# Mutating a minibinder against sulfur carrier protein

Target, sulfur carrier protein: MAIEVRIPTILRTYTDGAKAVDGNGADLGELFTDLDSRHPGIAARLLDGGELRRFVNVYLNDEDVRFLDGISTALSDGDSVTILPAVAGGMK

Starting binder: SMREKVEEFARAFLQYVANMTREEIVELTAKELALPGDEAEELKREAGKAGTLEEFLVAVLLFILEFFYDPEEMPEIKEIVEEEVRKFLKAIGQ

Folding the sequences together gives this model.
Amino acid sequence: MAIEVRIPTILRTYTDGAKAVDGNGADLGELFTDLDSRHPGIAARLLDGGELRRFVNVYLNDEDVRFLDGISTALSDGDSVTILPAVAGGMK
Amino acid sequence: SMREKVEEFARAFLQYVANMTREEIVELTAKELALPGDEAEELKREAGKAGTLEEFLVAVLLFILEFFYDPEEMPEIKEIVEEEVRKFLKAIGQ
């Protein structure tokens, strides 16, 4: 399974400057675990206690995952994931 | 669009921190971005230069947004942030 993950500017030090990397996972949480295995330390900048940090959100194919299943949102081969700022705790 | 996402974040951030002190806002930001010590000190230094509440909120928002957006996008983002902060402060009587 190949998920394109677009990397925010400040985190590109974890990806050797790459603006996008490939990851794997059946859901968003597994994707972040996979990303951390490939780019050690990156998950700690995005997650706190297994949840997205308050100012971090994710868009799956331009849809805000807060309106899907959040960290449990299912992923499919060829999906595109973008990490952007938001205030955590938004509905759904 | 980038504009819509930046506007949404700025509004939500301002509402979230509306009743917080400047010190609390800086501490929240450093925690939620997992800032290492040197980046946390840079945030404190940049935010500490602000004389007005408007300048402070703009500085903190721009610091956060620089994490996520490319430098080429930041001039437009700055204009969006300045407008959103101005609107927010007017709405709360500041």
């Amino acid at each position: 399974m190949a998920i394109e993950v677009r990397i925010p500017t400040i985190l590109r030090t974890y990806t050797d400057g790459a603006k996008a990397v490939d990851g794997n996972g059946a859901d968003l949480g597994e994707l972040f675990t996979d990303l951390d295995s490939r780019h050690p330390g990156i998950a700690a900048r995005l997650l706190d206690g297994g949840e997205l940090r308050r100012f971090v959100n994710v868009y799956l194919n331009d849809e805000d995952v807060r309106f899907l299943d959040g960290i449990s949102t299912a992923l499919s081969d060829g999906d595109s994931v973008t990490i952007l700022p938001a205030v955590a705790g938004g509905m759904k | 669009s980038m504009r819509e996402k930046v506007e949404e974040f700025a509004r939500a951030f301002l509402q979230y921190v509306a009743n917080m002190t400047r010190e609390e806002i800086v501490e929240l930001t450093a925690k939620e971005l997992a800032l290492p010590g040197d980046e946390a000190e840079e945030l404190k230094r940049e935010a500490g230069k602000a004389g007005t509440l408007e300048e402070f909120l703009v500085a903190v928002l721009l610091f956060i947004l620089e994490f996520f957006y490319d430098p080429e996008e930041m001039p437009e983002i700055k204009e969006i942030v300045e407008e959103e902060v101005r609107k927010f402060l007017k709405a709360i009587g500041q």

All structures and outcomes here are computed predictions, and none has been confirmed by experiment.

## Step 1

Gly51→Lys and Ala91→Glu alter a binder loop and helix 5, where neither residue steadily touches the target. The predicted effect is neutral. The new charges also find no partner, and the starting design remains the baseline, the best so far.

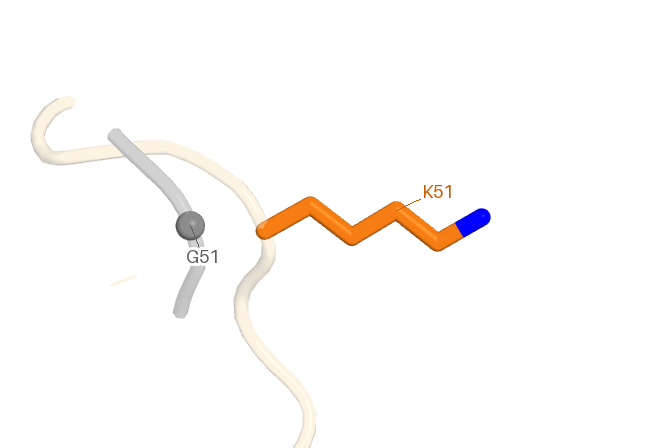
Gly51→Lys, old side chain gray and new orange, with no target residue (blue in other close-ups) near enough to draw. These views use one predicted model apiece and draw its polar contacts as dashes; the discussion ignores those that don't recur across predictions.

## Step 2

Tyr16→Trp and Tyr69→His replace tyrosines that hydrogen-bond to target Arg54 and Thr9, respectively, the latter through its backbone. Tyr69 also rests against target Leu84 and Pro85. The variant scores below the baseline. It has no reliable modelled placement, so either mutation could be responsible.

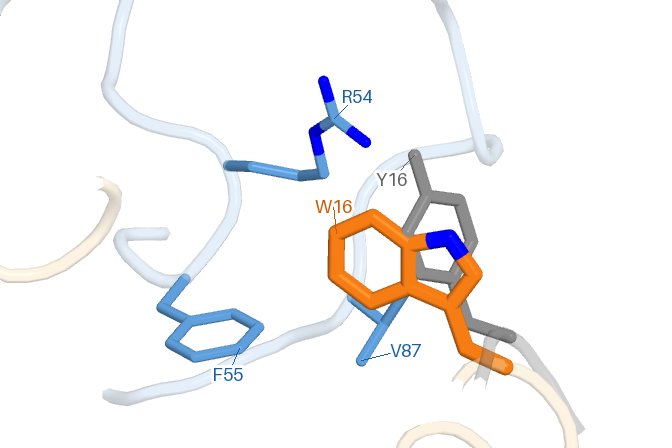
Tyr16→Trp beside target Arg54, Phe55 and Val87.

## Step 3

Thr29→Tyr enlarges a residue grazing target Phe55, while Phe68→Ile removes a ring lying against target Ile83, Leu84 and Pro85. The pair is predicted to be very harmful. Docking becomes uncertain, perhaps because isoleucine cannot cover that hydrophobic strand or tyrosine crowds the interface.

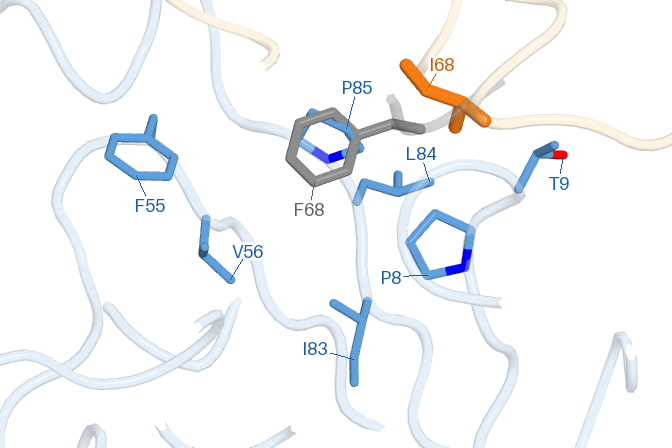
Phe68→Ile with target Ile83, Leu84 and Pro85.

## Step 4

Lys31→Arg and Glu32→Arg change helix 2 where it meets target Arg53, Arg54 and Phe55. Tyr69→Glu and Asp70→Gly change a loop bonded to target Thr9 and Arg12. This is a far poorer predicted binder, with no dependable pose. Losing the acidic partners of target Arg54 and Arg12 may contribute.

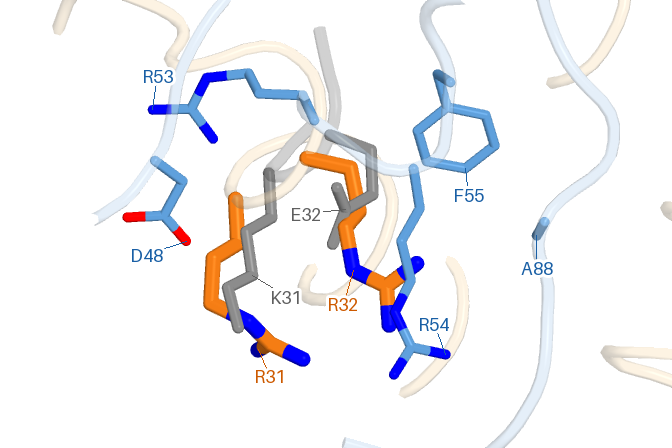
Glu32→Arg and Lys31→Arg near target Arg53, Arg54 and Phe55.

## Step 5

Leu28→Phe and Phe67→Gln replace residues touching target Phe55 and Ile10, respectively; Ala18→Lys and Ile92→Thr lie outside the interface. The set is predicted to be harmless, but is not kept. Phe28 adds contact with target Arg54, and Gln67 still holds Ile10. Several contacts with target Arg45 disappear, so gains and losses may cancel.

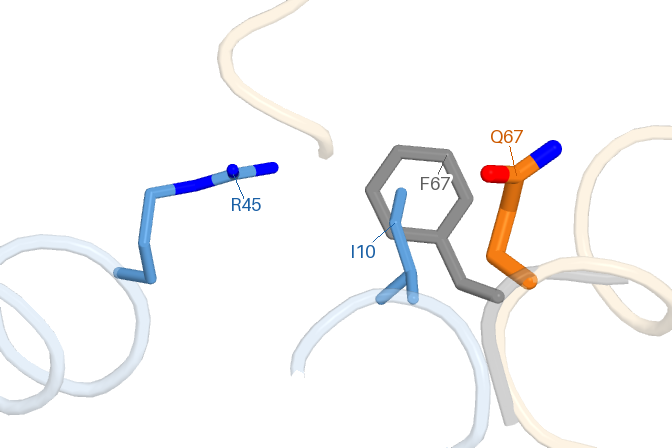
Phe67→Gln beside target Ile10 and Arg45.

## Step 6

Lys5→Ser and Tyr69→Ser shorten side chains resting on target Leu84. Leu33→Tyr and Ala34→Trp enlarge residues whose backbones bond to target Arg45. The result scores far below the baseline. No clear pose emerges, leaving lost packing and added bulk both plausible causes.

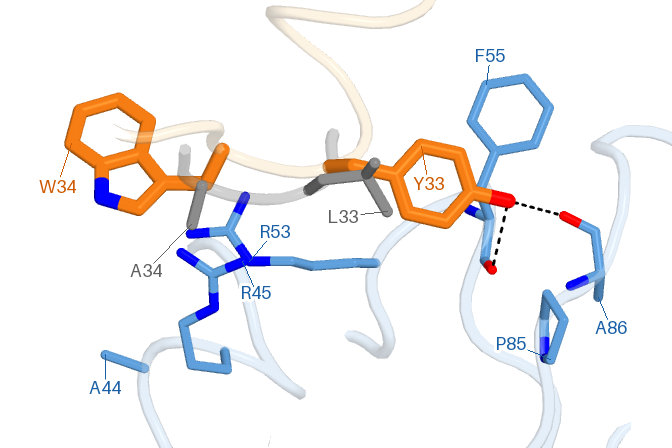
Ala34→Trp and Leu33→Tyr near target Arg45, Arg53 and Phe55.

## Step 7

Leu28→Glu puts an acid where helix 2 touches target Phe55, and Pro36→Leu changes a loop residue brushing target Arg45. The predicted effect is positive, and both mutations enter the baseline. Glu28 forms a salt bridge with target Arg54, while binder Tyr16 and Leu33 now contact Phe55. Leu36 remains marginal, so charge pairing is the likelier explanation, though it is not tested alone.

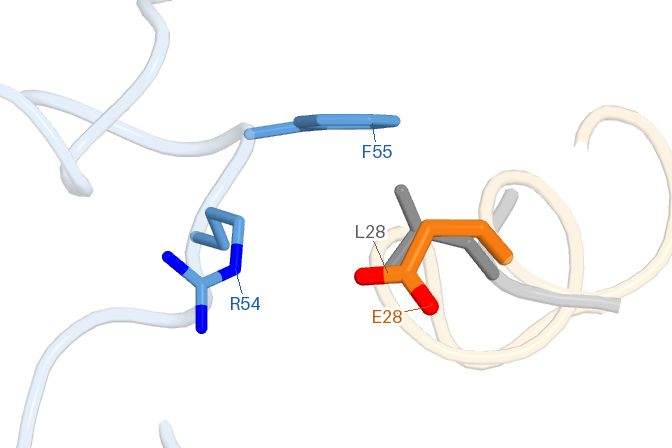
Leu28→Glu beside target Arg54 and Phe55.

## Step 8

Glu8→Trp and Glu39→Gln remove acids paired with target Arg66 and Arg45. Ile64→Trp and Phe67→Tyr enlarge helix 4 residues touching target Phe55 and Ile10. The combination is computed to be strongly unfavorable. Its geometry is unresolved, but lost salt bridges and crowding could both matter.

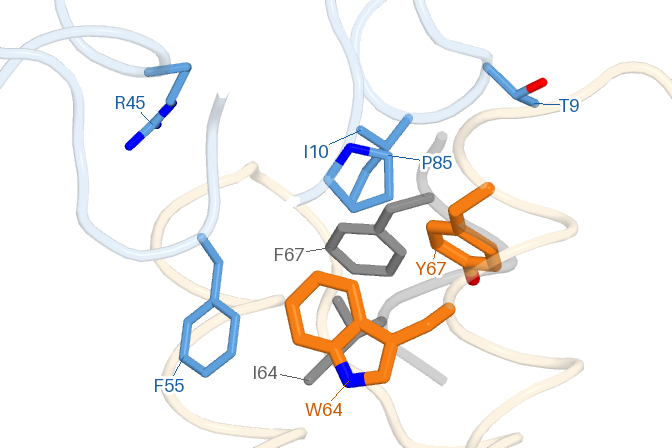
Phe67→Tyr and Ile64→Trp near target Ile10 and Phe55.

## Step 9

Ala34→Val and Glu39→Ile replace two partners of target Arg45. Leu65→Ile alters a residue skimming target Pro85, and Phe67→Tyr one lying against target Ile10. The variant scores far below the baseline and cannot be placed reliably. As in step 8, removing the acid at 39 is one suspect.

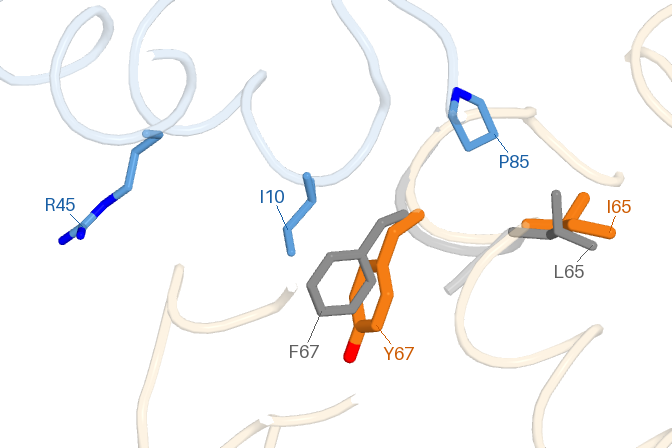
Phe67→Tyr and Leu65→Ile with target Ile10, Arg45 and Pro85.

## Step 10

Phe9→Val and Phe13→Ile remove helix 1 rings covering target Pro85 to Val87 and Phe55. Glu39→Tyr and Asp70→Glu change the partners of target Arg45 and Arg12. The predicted effect is strongly negative. Without a trustworthy pose, reduced hydrophobic coverage is only one possible reason.

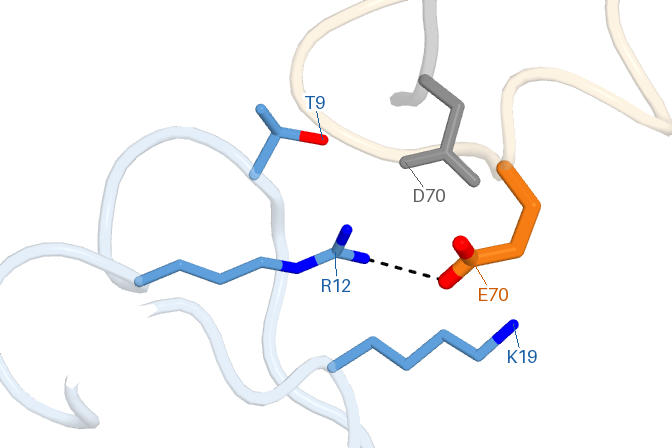
Asp70→Glu near target Thr9, Arg12 and Lys19.

## Step 11

Leu36→Tyr changes a residue grazing target Arg45. Phe67→Tyr adds a hydroxyl to a residue whose backbone pairs with target Thr9 and Ile10. This is a poorer predicted binder. Tyr67 keeps Ile10 but loses the Thr9 bond, Tyr36 makes no lasting contact, and binder Ala34 loses its bond to Arg45. Those missing hydrogen bonds may explain the decline.

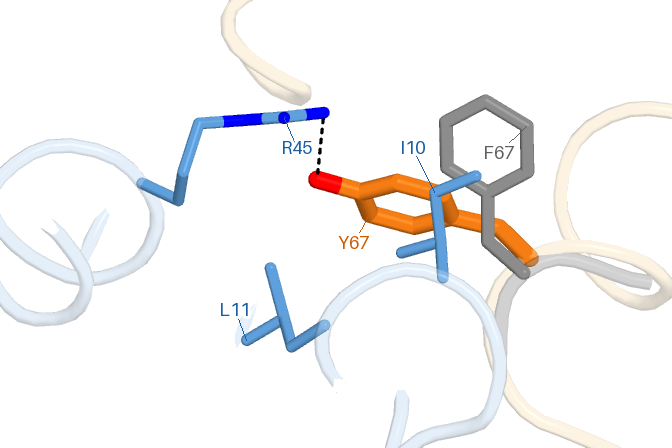
Phe67→Tyr beside target Ile10, Leu11 and Arg45.

## Step 12

Glu7→Ile and Ala30→Ile lie off the interface. Leu65→Ala trims a residue lightly touching target Pro85, and Phe67→Gln replaces the ring against target Ile10. The design scores far above the baseline and replaces it.

Gln67 preserves the Ile10 packing and the backbone bonds to target Thr9 and Ile10, so a ring appears unnecessary. Binder Lys5 gains a salt bridge with target Asp62, while binder Phe13 and Leu36 settle against target Val87 and Arg45. The binder may seat better overall, but no single mutation earns the credit; Gln67 was also in the neutral step 5.

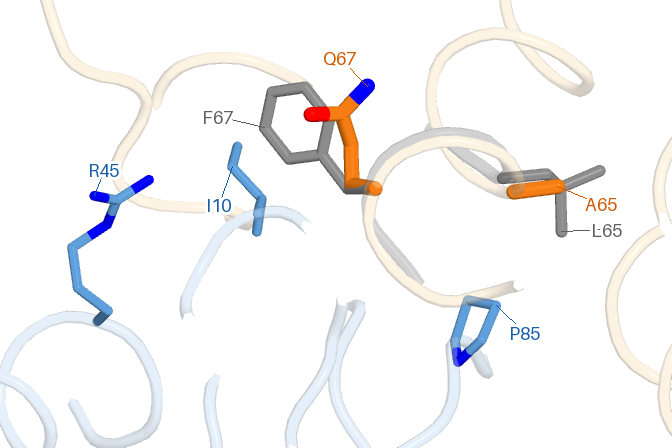
Phe67→Gln and Leu65→Ala with target Ile10, Arg45 and Pro85.

## Step 13

Glu8→Leu and Glu32→Asp alter acids paired with target Arg66 and Arg54. Ala34→Met and Leu36→Phe enlarge loop residues against target Arg45. The set is predicted to be very harmful. Leu8 and Phe36 lose contact, whereas Met34 retains its partners. Asp32 keeps the salt bridge but misses the Arg54 backbone, suggesting that length matters as well as charge.

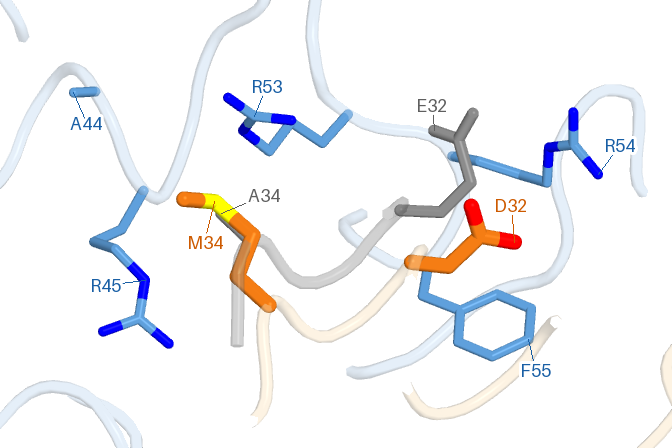
Glu32→Asp and Ala34→Met near target Arg45, Arg53 and Arg54.

## Step 14

Asn19→Asp and Gly48→Ala change loop and helix 3 residues with no regular target partner. The variant scores level with the baseline, which stays. Both new residues remain out of contact, the probable reason.

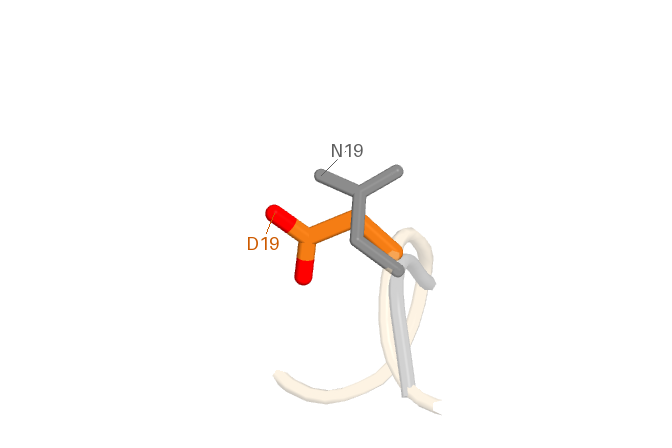
Asn19→Asp, with no target residue near enough to draw.

## Step 15

Ala12→Glu lengthens a helix 1 residue touching target Val87, alongside Asp38→Glu, Val58→Ala and Glu83→Arg outside the interface. The set is computed to be favorable, and all four carry forward. Glu12 still touches Val87, bonds to its backbone and pairs with target Arg66. As the only mutated residue making contact, it is the likeliest contributor, though not isolated.

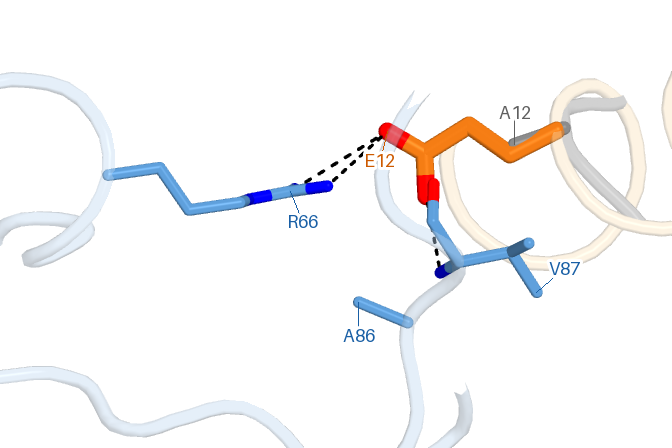
Ala12→Glu with target Arg66, Ala86 and Val87.

## Step 16

Phe9→Val shrinks a residue covering target Pro85 to Val87. Phe68→Trp enlarges one nestled among target Pro8, Val56 and Ile83 to Pro85. The pair gives a far poorer predicted binder with no settled pose. Together with steps 3 and 10, this suggests, without proving, that phenylalanine fits both sites.

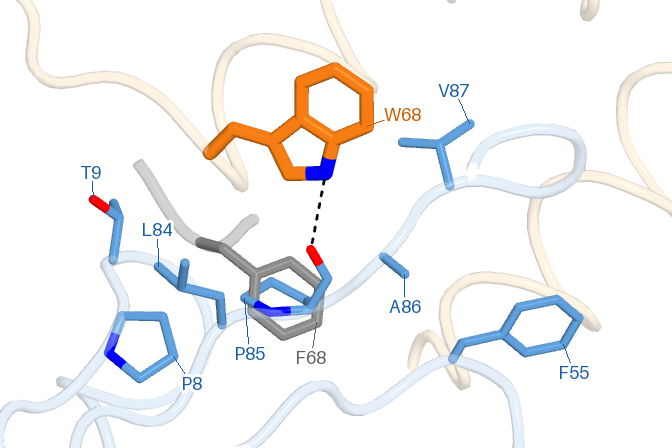
Phe68→Trp among target Pro8, Leu84 and Pro85.

## Step 17

Glu12→Ser and Glu28→Phe remove acids paired with target Arg66 and Arg54; Ala18→Lys and Ile25→Val change noncontacting positions. The predicted effect is strongly negative. Ser12 still touches target Val87, and Phe28 lies against target Arg54 and Phe55, but both salt bridges vanish. Packing apparently cannot replace them.

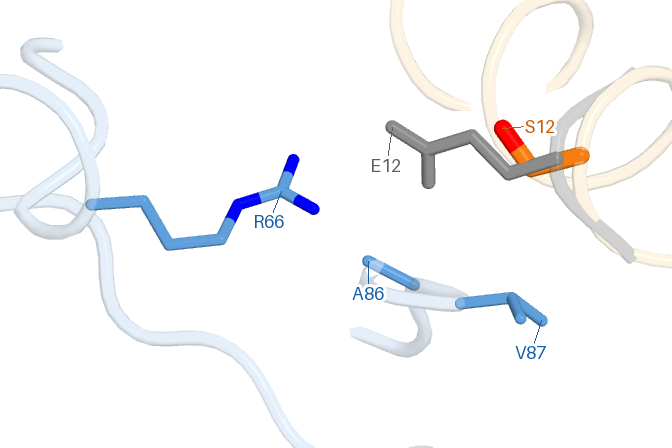
Glu12→Ser beside target Arg66, Ala86 and Val87.

## Step 18

Glu32→Arg reverses the charge of a residue bonded to the backbone of target Arg54. Ala34→Pro stiffens the loop against target Arg45 and Arg53. The variant scores far below the baseline. Arg32 trades the Arg54 bond for a backbone bond with target Phe55, Pro34 stops packing against Arg45, and some bonds to target Arg53 and Thr9 disappear. A positive charge among arginines, or the rigid loop, may unsettle the fit.

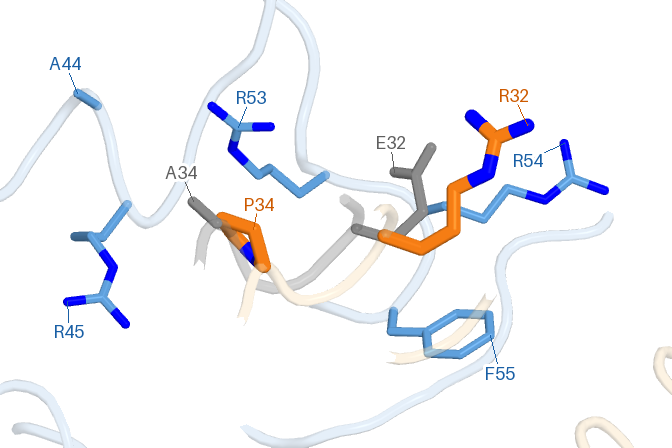
Glu32→Arg and Ala34→Pro near target Arg45, Arg53, Arg54 and Phe55.

## The final design

The best design combines steps 7, 12 and 15 and is a far better predicted binder than the start.

Final binder: SMREKVIEFAREFLQYVANMTREEIVEETIKELALLGEEAEELKREAGKAGTLEEFLAAVLLFIAEQFYDPEEMPEIKEIVEREVRKFLKAIGQ

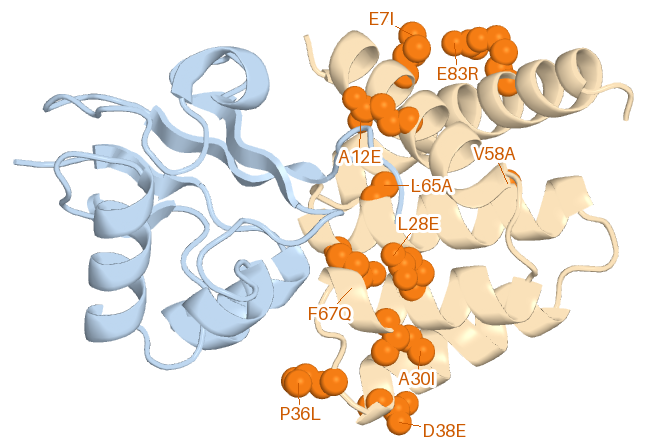
The final complex, target pale blue and binder pale orange, with side chains that differ from the start as orange spheres.

## What this target wants

The predictions favor acids facing the target's arginines: binder Glu8 and Glu12 for Arg66, Glu28 for Arg54, Glu39 for Arg45, and Asp70 for Arg12. At binder position 32, glutamate reaches the Arg54 backbone where aspartate and arginine do not.

They also favor close hydrophobic coverage. Binder Phe9, Phe68 and Tyr69 cover the target stretch from Ile83 to Val87, while binder Phe13, Tyr16, Leu33 and Ile64 surround target Phe55. Binder position 67 supplies backbone bonds to target Thr9 and Ile10; glutamine serves there, whereas every variant with tyrosine scores lower.

Because mutations come in groups, individual preferences remain inferences. Still, the predictions argue against removing interface acids, resizing the binder's rings at 9 and 68, or putting bulky or rigid residues in place of its Ala34.